# Fitting an antibody Fv to a charged and nonpolar site on a plant inhibitor

The site on this inhibitor of trypsin and Hageman factor-like protein, from a flowering plant, poses a mixed chemical problem. Acidic side chains, exposed nonpolar strand residues and basic groups lie close together, and a binder must make up for the water it strips from any charges it covers. All structures here are models, and every gain, loss or tie in affinity is calculated rather than measured.

Target sequence: MRRDEGRCLGKNEWPEVVGMDGDEAVEKIERENHRVNAIVVPEGSLVPMNFKCTRVWVWVDKEGKVFRVPKIG

Starting antibody Fv: VH: EVQLVQSGAEVKKPGSSVKVSCKASGGTFSNLAISWVRQAPGQGLEWMGGITPELGTTNYAQKFQGRVTITADESTSTAYMELSSLRSEDTAVYYCARGKNGQIENIDSWGQGTLVTVSS VL: NFMLTQPHSVSESPGKTVTISCTRSSGDIISNRVYWYQQRPGSAPTTVIYRGNKRPSGVPDRFSGSIDSSSNSASLTISGLKTEDEADYYCQSGDLAKGYVVFGGGTKLTVL

Folding the sequences together gives this model.
Amino acid sequence: MRRDEGRCLGKNEWPEVVGMDGDEAVEKIERENHRVNAIVVPEGSLVPMNFKCTRVWVWVDKEGKVFRVPKIG
Amino acid sequence: EVQLVQSGAEVKKPGSSVKVSCKASGGTFSNLAISWVRQAPGQGLEWMGGITPELGTTNYAQKFQGRVTITADESTSTAYMELSSLRSEDTAVYYCARGKNGQIENIDSWGQGTLVTVSS
Amino acid sequence: NFMLTQPHSVSESPGKTVTISCTRSSGDIISNRVYWYQQRPGSAPTTVIYRGNKRPSGVPDRFSGSIDSSSNSASLTISGLKTEDEADYYCQSGDLAKGYVVFGGGTKLTVL
Repeated sequence: MRRDEGRCLGKNEWPEVVGMDGDEAVEKIERENHRVNAIVVPEGSLVPMNFKCTRVWVWVDKEGKVFRVPKIG
Repeated sequence: EVQLVQSGAEVKKPGSSVKVSCKASGGTFSNLAISWVRQAPGQGLEWMGGITPELGTTNYAQKFQGRVTITADESTSTAYMELSSLRSEDTAVYYCARGKNGQIENIDSWGQGTLVTVSS
Repeated sequence: NFMLTQPHSVSESPGKTVTISCTRSSGDIISNRVYWYQQRPGSAPTTVIYRGNKRPSGVPDRFSGSIDSSSNSASLTISGLKTEDEADYYCQSGDLAKGYVVFGGGTKLTVL
């Protein structure tokens, strides 16, 4: 049973990085799925609504800490 | 490794505009932030603005708001900075700089610099 | 917006240690958001410290960064000074929420 519409390969979410420094989270995400690029996004930013299997948004607060679970999208 | 190659030196008259290009090679452009930083002769580094193409956001230093336009063309991996209404004090070396992981502040690569001379 | 204040110049002898300060004028200095750049005459800057205390590949371990929250400042420390370290050094920090970057005024290091 397929659960992803884009047939995204590999690990697709990183709940364990919430609270981590954004740069450290990016390094871990890209190491664990080499097909994605993780992009740090400040709280309150607007992002494109399209879905990409190669993109992971890493939402960070004013202190640079991850505050949402990063996921492929 | 990512390299940033900028367009060549320019001589401009006061009141005109200049557009400097910055081409990234050896990596993907969409995962980057690009800053523009200038340095007048004998002076320090001054941030002008930056663009994060994947976010579609552009930010400008207040000093340059209204005179600077920063754009990017993802298909050619090229960023542009256009500075209008040039004055003699705009004479400087203009650098592009890559922000790693979409972080405009996390600069890990610099272009070679583009000298822009504004003289009457 | 905030300012980053650096000493205009510092000097020290080969083999010794120098510390260059970077004081933030408003808002708290945040350890993982301070960056240091070296610029030799006629050259583009290069990163020597990122995220407060980390070194890019190829930067000698005699370069180190630190934060002092009580003085709201960061420091670049260069031990075992070599004549090749003679350069201008800039600190930098950003405001992620507003998308701005601020450079310090720069410090000229002379090795005599």

Numbering is sequential along each chain. At the start, the light chain faces the target's acidic D21, D23 and E24, CDR-H3 lies against target V40, and CDR-H2 meets target V41, K52, R55 and W57. Each variant is built on the best design so far, called the template.

## Heavy-chain L55M and light-chain L96I

The L55M/L96I variant is predicted to keep about the same affinity. In CDR-H2, leucine rests against target V41 and W57, whereas methionine retains only W57. In CDR-L3, isoleucine settles against target P42, which leucine only grazes. These small shifts may offset each other, and the template stays.

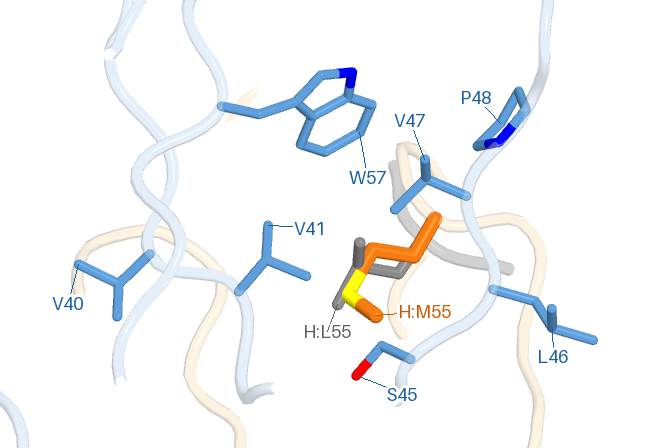
Heavy-chain L55M near target V41 and W57, with the old side chain gray, the new one orange and target residues blue. Throughout, dashed lines are the polar contacts of just the one model drawn; a bond that most other predictions lack is treated as absent in the text.

## Heavy-chain L55F and light-chain K54Y

Modeling suggests that, with L55F and K54Y, the binder loses affinity. The variant cannot be placed reliably on the target, so its contacts are unknown. Phenylalanine may crowd target V41 and W57, and tyrosine cannot reproduce the CDR-L2 lysine's salt bridge to target E24. Neither change is kept.

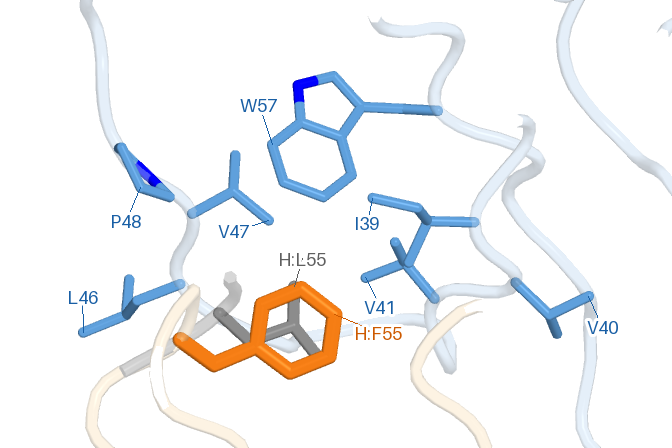
Heavy-chain L55F near target V41, V47 and W57.

## Heavy-chain T28S

Versus the template, T28S is predicted to bind better. The change removes a methyl group in CDR-H1, but neither residue touches the target consistently, so the contacts do not explain the gain. This variant becomes the template.

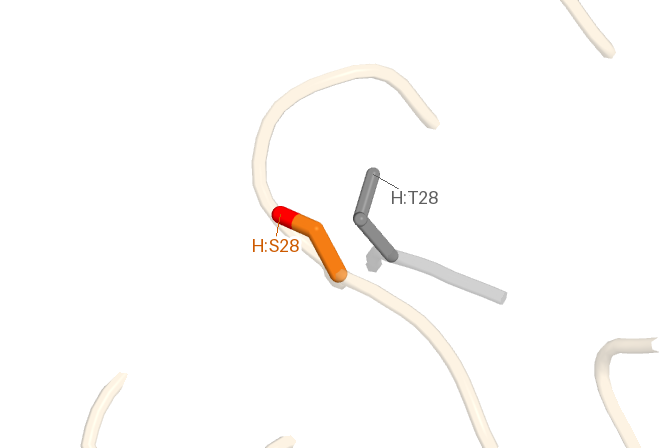
Heavy-chain T28S, with no target residue close enough to draw.

## Heavy-chain L55M and light-chain L96I with heavy-chain S28

The L55M/L96I variant of the new template loses predicted affinity. Here light-chain L96 lies against target V40 and V60, and isoleucine trades both for P42. Methionine preserves the contacts with target V41 and W57, but heavy-chain N101 loses hydrogen bonds to target E30 and the A38 backbone. The pair may cost more now because light-chain L96 has more packing to lose. The template stands.

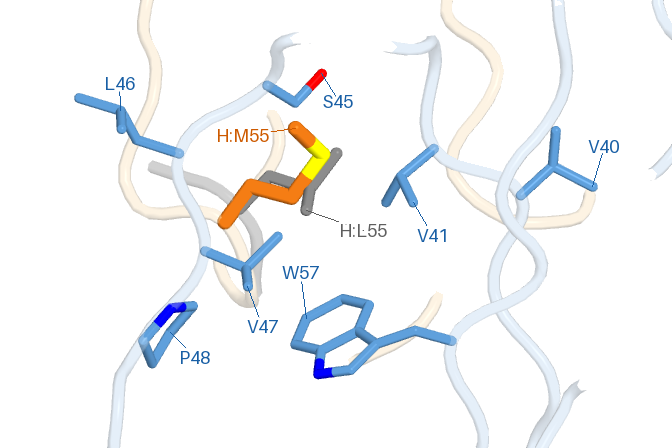
Heavy-chain L55M beside target V41, P48 and W57.

## Heavy-chain P53L and E105Q

Modeling suggests that, upon P53L and E105Q, the binder roughly retains its affinity. CDR-H2 position 53 makes no lasting target contact either way. In CDR-H3, glutamine removes a negative charge near target D23 but only brushes that residue. Heavy-chain L55 also reaches target V47, and light-chain L96 reaches target G22, without evident benefit. Neither change is adopted.

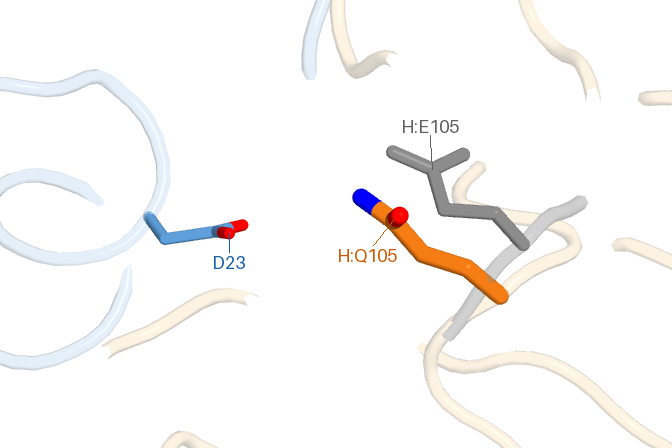
Heavy-chain E105Q near target D23.

## Light-chain L96I

Versus the template, L96I alone is predicted to bind worse. Moving the side-chain branch toward the backbone again exchanges target V40 and V60 for P42, which suggests that leucine's shape better suits the valines in this template. Light-chain R33 also loses its salt bridge to target D23, while light-chain K54 gains one to target E24. The template is unchanged.

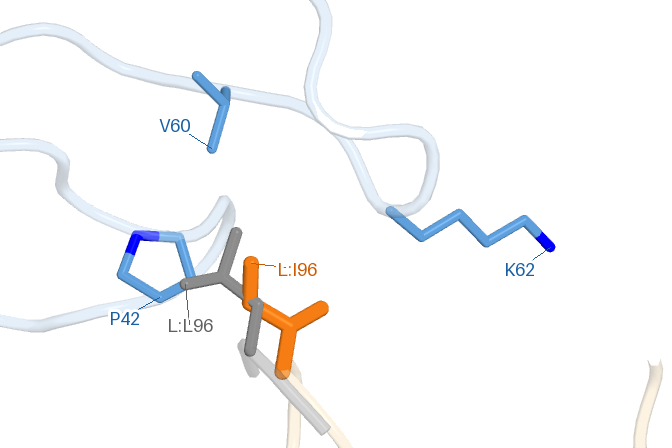
Light-chain L96I near target P42, V60 and K62, with the old binder laid onto the new pose.

## Light-chain L96I and G99R

The L96I/G99R variant gains predicted affinity. Arginine extends from CDR-L3 to lie against target P42, where glycine offers no stable contact. Isoleucine gives up leucine's packing and merely skims target P42 and V60 through G64, and light-chain K54 loses a salt bridge to target E27. Because L96I alone is unfavorable on the same template, arginine is the likely source of the gain, perhaps by covering the proline ring with its long side chain. Both changes enter the template.

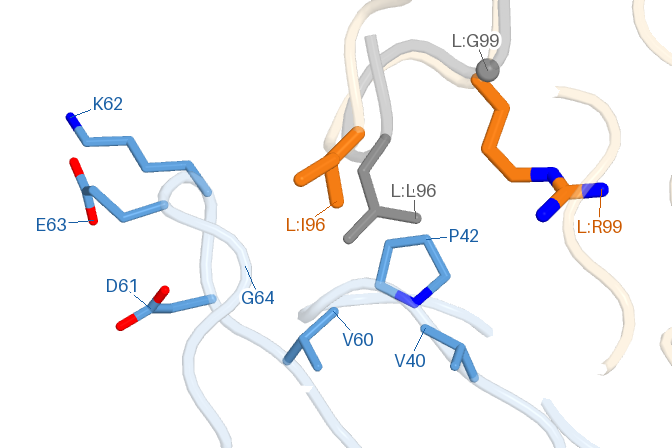
Light-chain L96I and G99R near target V40, P42 and V60 through G64.

## Heavy-chain G56E and light-chain R33K

Modeling suggests that, with G56E and R33K, the binder gains affinity. The CDR-H2 glutamate rests against target P48, adding packing that glycine lacks, though no salt bridge. In CDR-L1, lysine keeps arginine's salt bridges to target D21 and D23, and light-chain K54 regains target E27. Either change could be responsible, and both are carried forward.

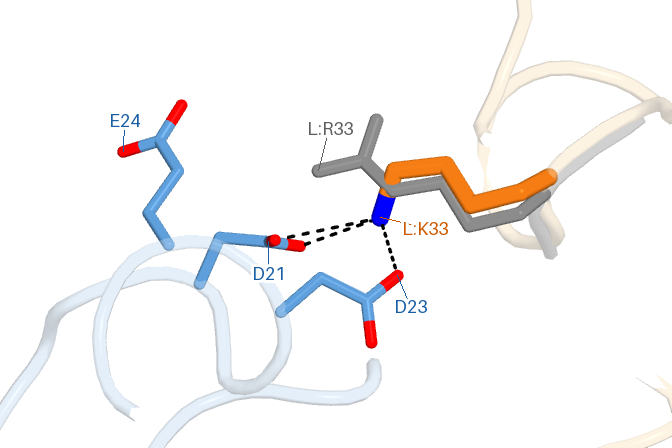
Light-chain R33K near target D21, D23 and E24.

## Heavy-chain N101H and light-chain I96L

Versus the template, N101H/I96L is predicted to bind about equally well. In CDR-H3, histidine preserves the contact with target V26 and the hydrogen bonds to E30 and the V40 backbone, but loses the bond to the A38 backbone. Leucine sits more firmly against target P42 and V60, while light-chain K54 releases target E27. Better packing may balance the polar losses, and the template stays.

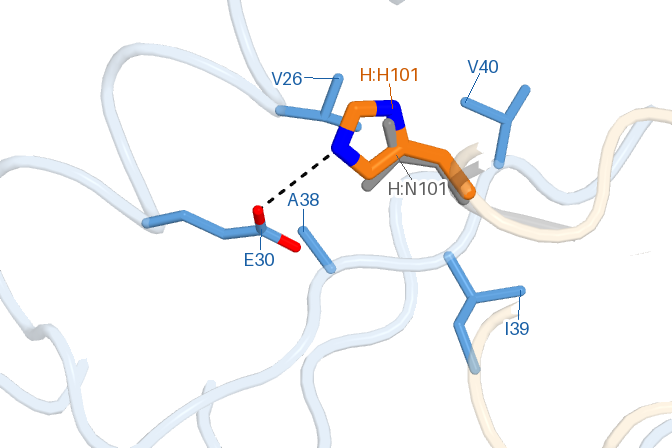
Heavy-chain N101H near target V26, E30, A38 and V40.

## Heavy-chain L55M

The L55M variant shows a large predicted loss of affinity. Methionine still touches target V41 and W57. Light-chain N32 gains a hydrogen bond to target D21, and light-chain K54 loses target E27, as it does in earlier variants that fare better. The contacts therefore explain little. Methionine's flexibility may carry a cost, but its earlier neutral result alongside light-chain L96I suggests that context matters. Leucine is retained.

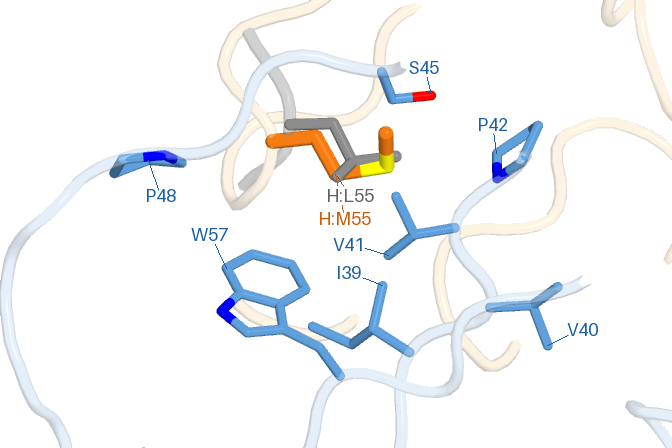
Heavy-chain L55M near target I39, V41 and W57.

## Heavy-chain S30D and Q103S

Modeling suggests that, upon S30D and Q103S, affinity falls sharply. CDR-H1 position 30 remains marginal to the interface, grazing target I39. In CDR-H3, glutamine hydrogen-bonds to target D23 and lies against V40, while serine appears too short for either role. That loss is a plausible cause, although the changes are not separated and light-chain K54 also loses target E27. Both are discarded.

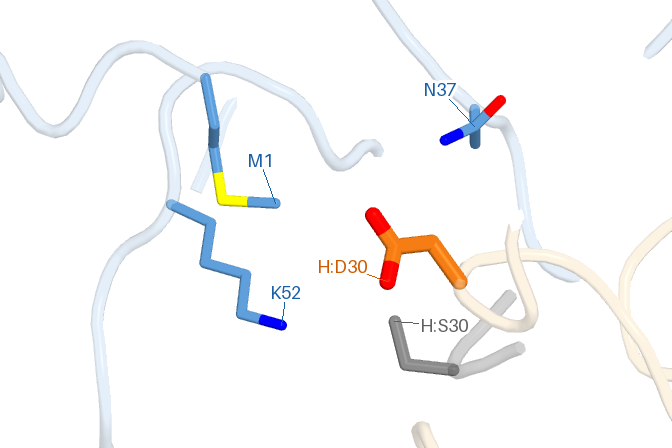
Heavy-chain S30D near target M1, N37 and K52.

## Light-chain R51K and R99K

Versus the template, R51K/R99K is predicted to bind far worse. In CDR-L2, arginine bridges target D23 and E27, whereas lysine pairs with D21 and D23. The CDR-L3 lysine loses target P42. The pose shifts, and despite some new contacts, heavy-chain N31 and N101 lose hydrogen bonds to target N37, E30 and A38. Since charge is conserved, arginine's reach or flat guanidinium group probably matters at one or both positions. Both arginines stay.

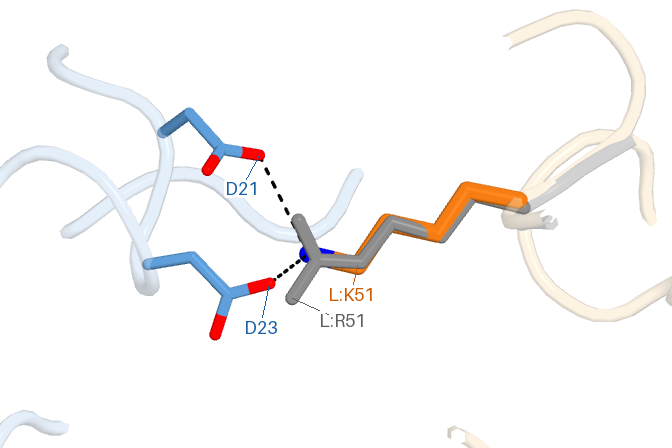
Light-chain R51K near target D21 and D23, with the old binder laid onto the new pose.

## Light-chain K33R and K54E

The K33R/K54E variant loses much of its predicted affinity. Arginine maintains the salt bridges to target D21 and D23, but glutamate abandons target E27, and heavy-chain N101 loses its bond to the target A38 backbone. Placing a negative charge beside an acidic helix is the likelier problem, though it is not tested alone. The template is retained.

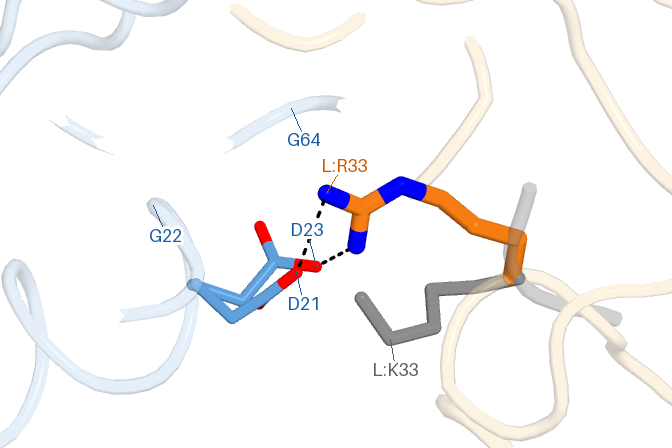
Light-chain K33R near target D21, G22 and D23.

## Heavy-chain L55I and Q103L

Modeling suggests that L55I with Q103L greatly weakens binding. Isoleucine still meets target V41 and W57. Leucine touches target D23 and V40 but cannot donate glutamine's hydrogen bond, and light-chain K33 also loses its bridge to target D23. Covering this carboxylate while removing its polar partners is probably costly, though L55I may contribute. Neither change is kept.

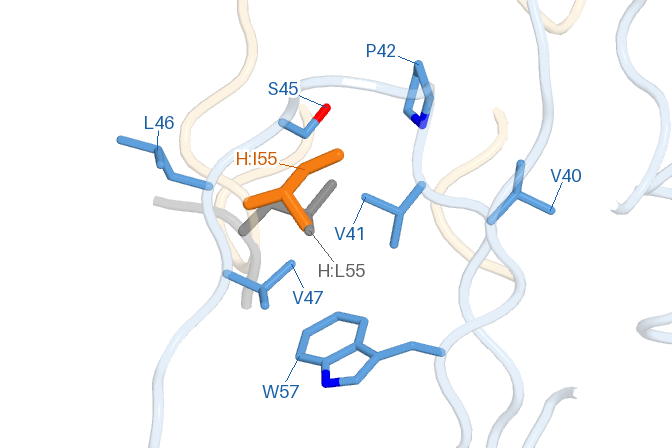
Heavy-chain L55I near target V41, P42 and W57.

## Heavy-chain L55I and Q103F

Versus the template, L55I/Q103F is predicted to bind far worse. Phenylalanine spreads across target G22, D23, V26 and V40, yet D23 again loses both the hydrogen bond and its bridge to light-chain K33. Isoleucine keeps target W57 but loses V41. Broader nonpolar contact apparently cannot repay these losses, and the template stands.

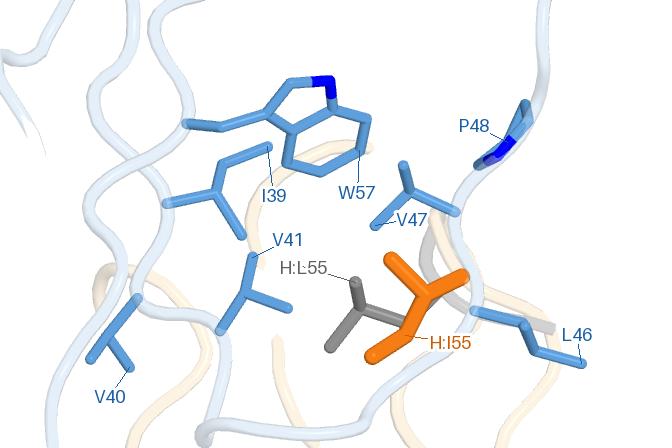
Heavy-chain L55I near target I39, V41 and W57.

## Heavy-chain G102D and light-chain R99P

The G102D/R99P variant suffers a steep predicted drop in affinity. The CDR-H3 glycine only brushes target I39, while aspartate forms a salt bridge to target K52 in a different pose. Proline loses arginine's contact with target P42. Both changes restrict the backbone and may reshape their loops, and neither is adopted.

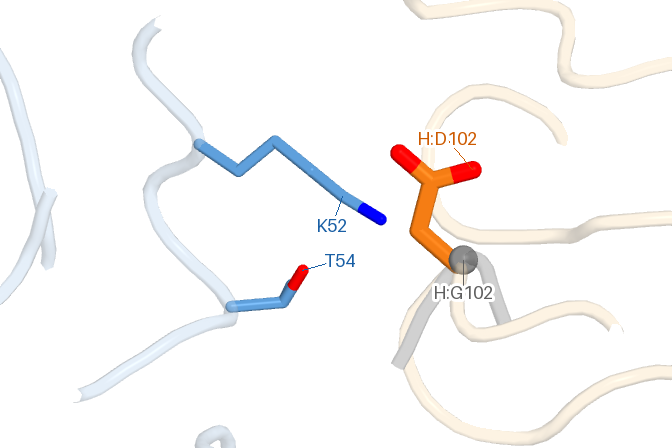
Heavy-chain G102D near target K52 and T54, with the old binder laid onto the new pose.

## The resulting design and the target's preferences

The best design combines heavy-chain T28S and G56E with light-chain R33K, L96I and G99R. It is predicted to bind far better than the start, and its interface is modeled with confidence.

Final sequence: VH: EVQLVQSGAEVKKPGSSVKVSCKASGGSFSNLAISWVRQAPGQGLEWMGGITPELETTNYAQKFQGRVTITADESTSTAYMELSSLRSEDTAVYYCARGKNGQIENIDSWGQGTLVTVSS VL: NFMLTQPHSVSESPGKTVTISCTRSSGDIISNKVYWYQQRPGSAPTTVIYRGNKRPSGVPDRFSGSIDSSSNSASLTISGLKTEDEADYYCQSGDIAKRYVVFGGGTKLTVL

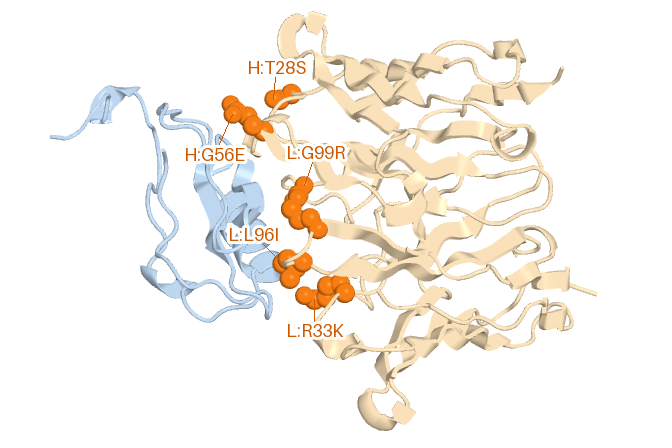
The final complex, with the target pale blue, the binder pale orange and side chains that differ from the start as orange spheres.

The predictions favor positive side chains facing target D21, D23 and E27, supplied by light-chain K33, R51 and K54, and an acidic heavy-chain E54 facing target K52 and R55. Between these groups they favor hydrogen-bonding residues: heavy-chain Q103 for target D23, heavy-chain N101 for target E30 and the strand backbone, and heavy-chain N31 for target N37. The preferred packing places heavy-chain L55 against target V41 and W57, with the long side chains of light-chain R99 and heavy-chain E56 over target P42 and P48, respectively.

The models disfavor an acid at light-chain 54, a short or nonpolar residue at heavy-chain 103, and swapping both light-chain R51 and R99 for lysine. No variant replacing heavy-chain L55 improves on its template. Most of this evidence comes from paired changes, so the preferences at individual positions remain inferences.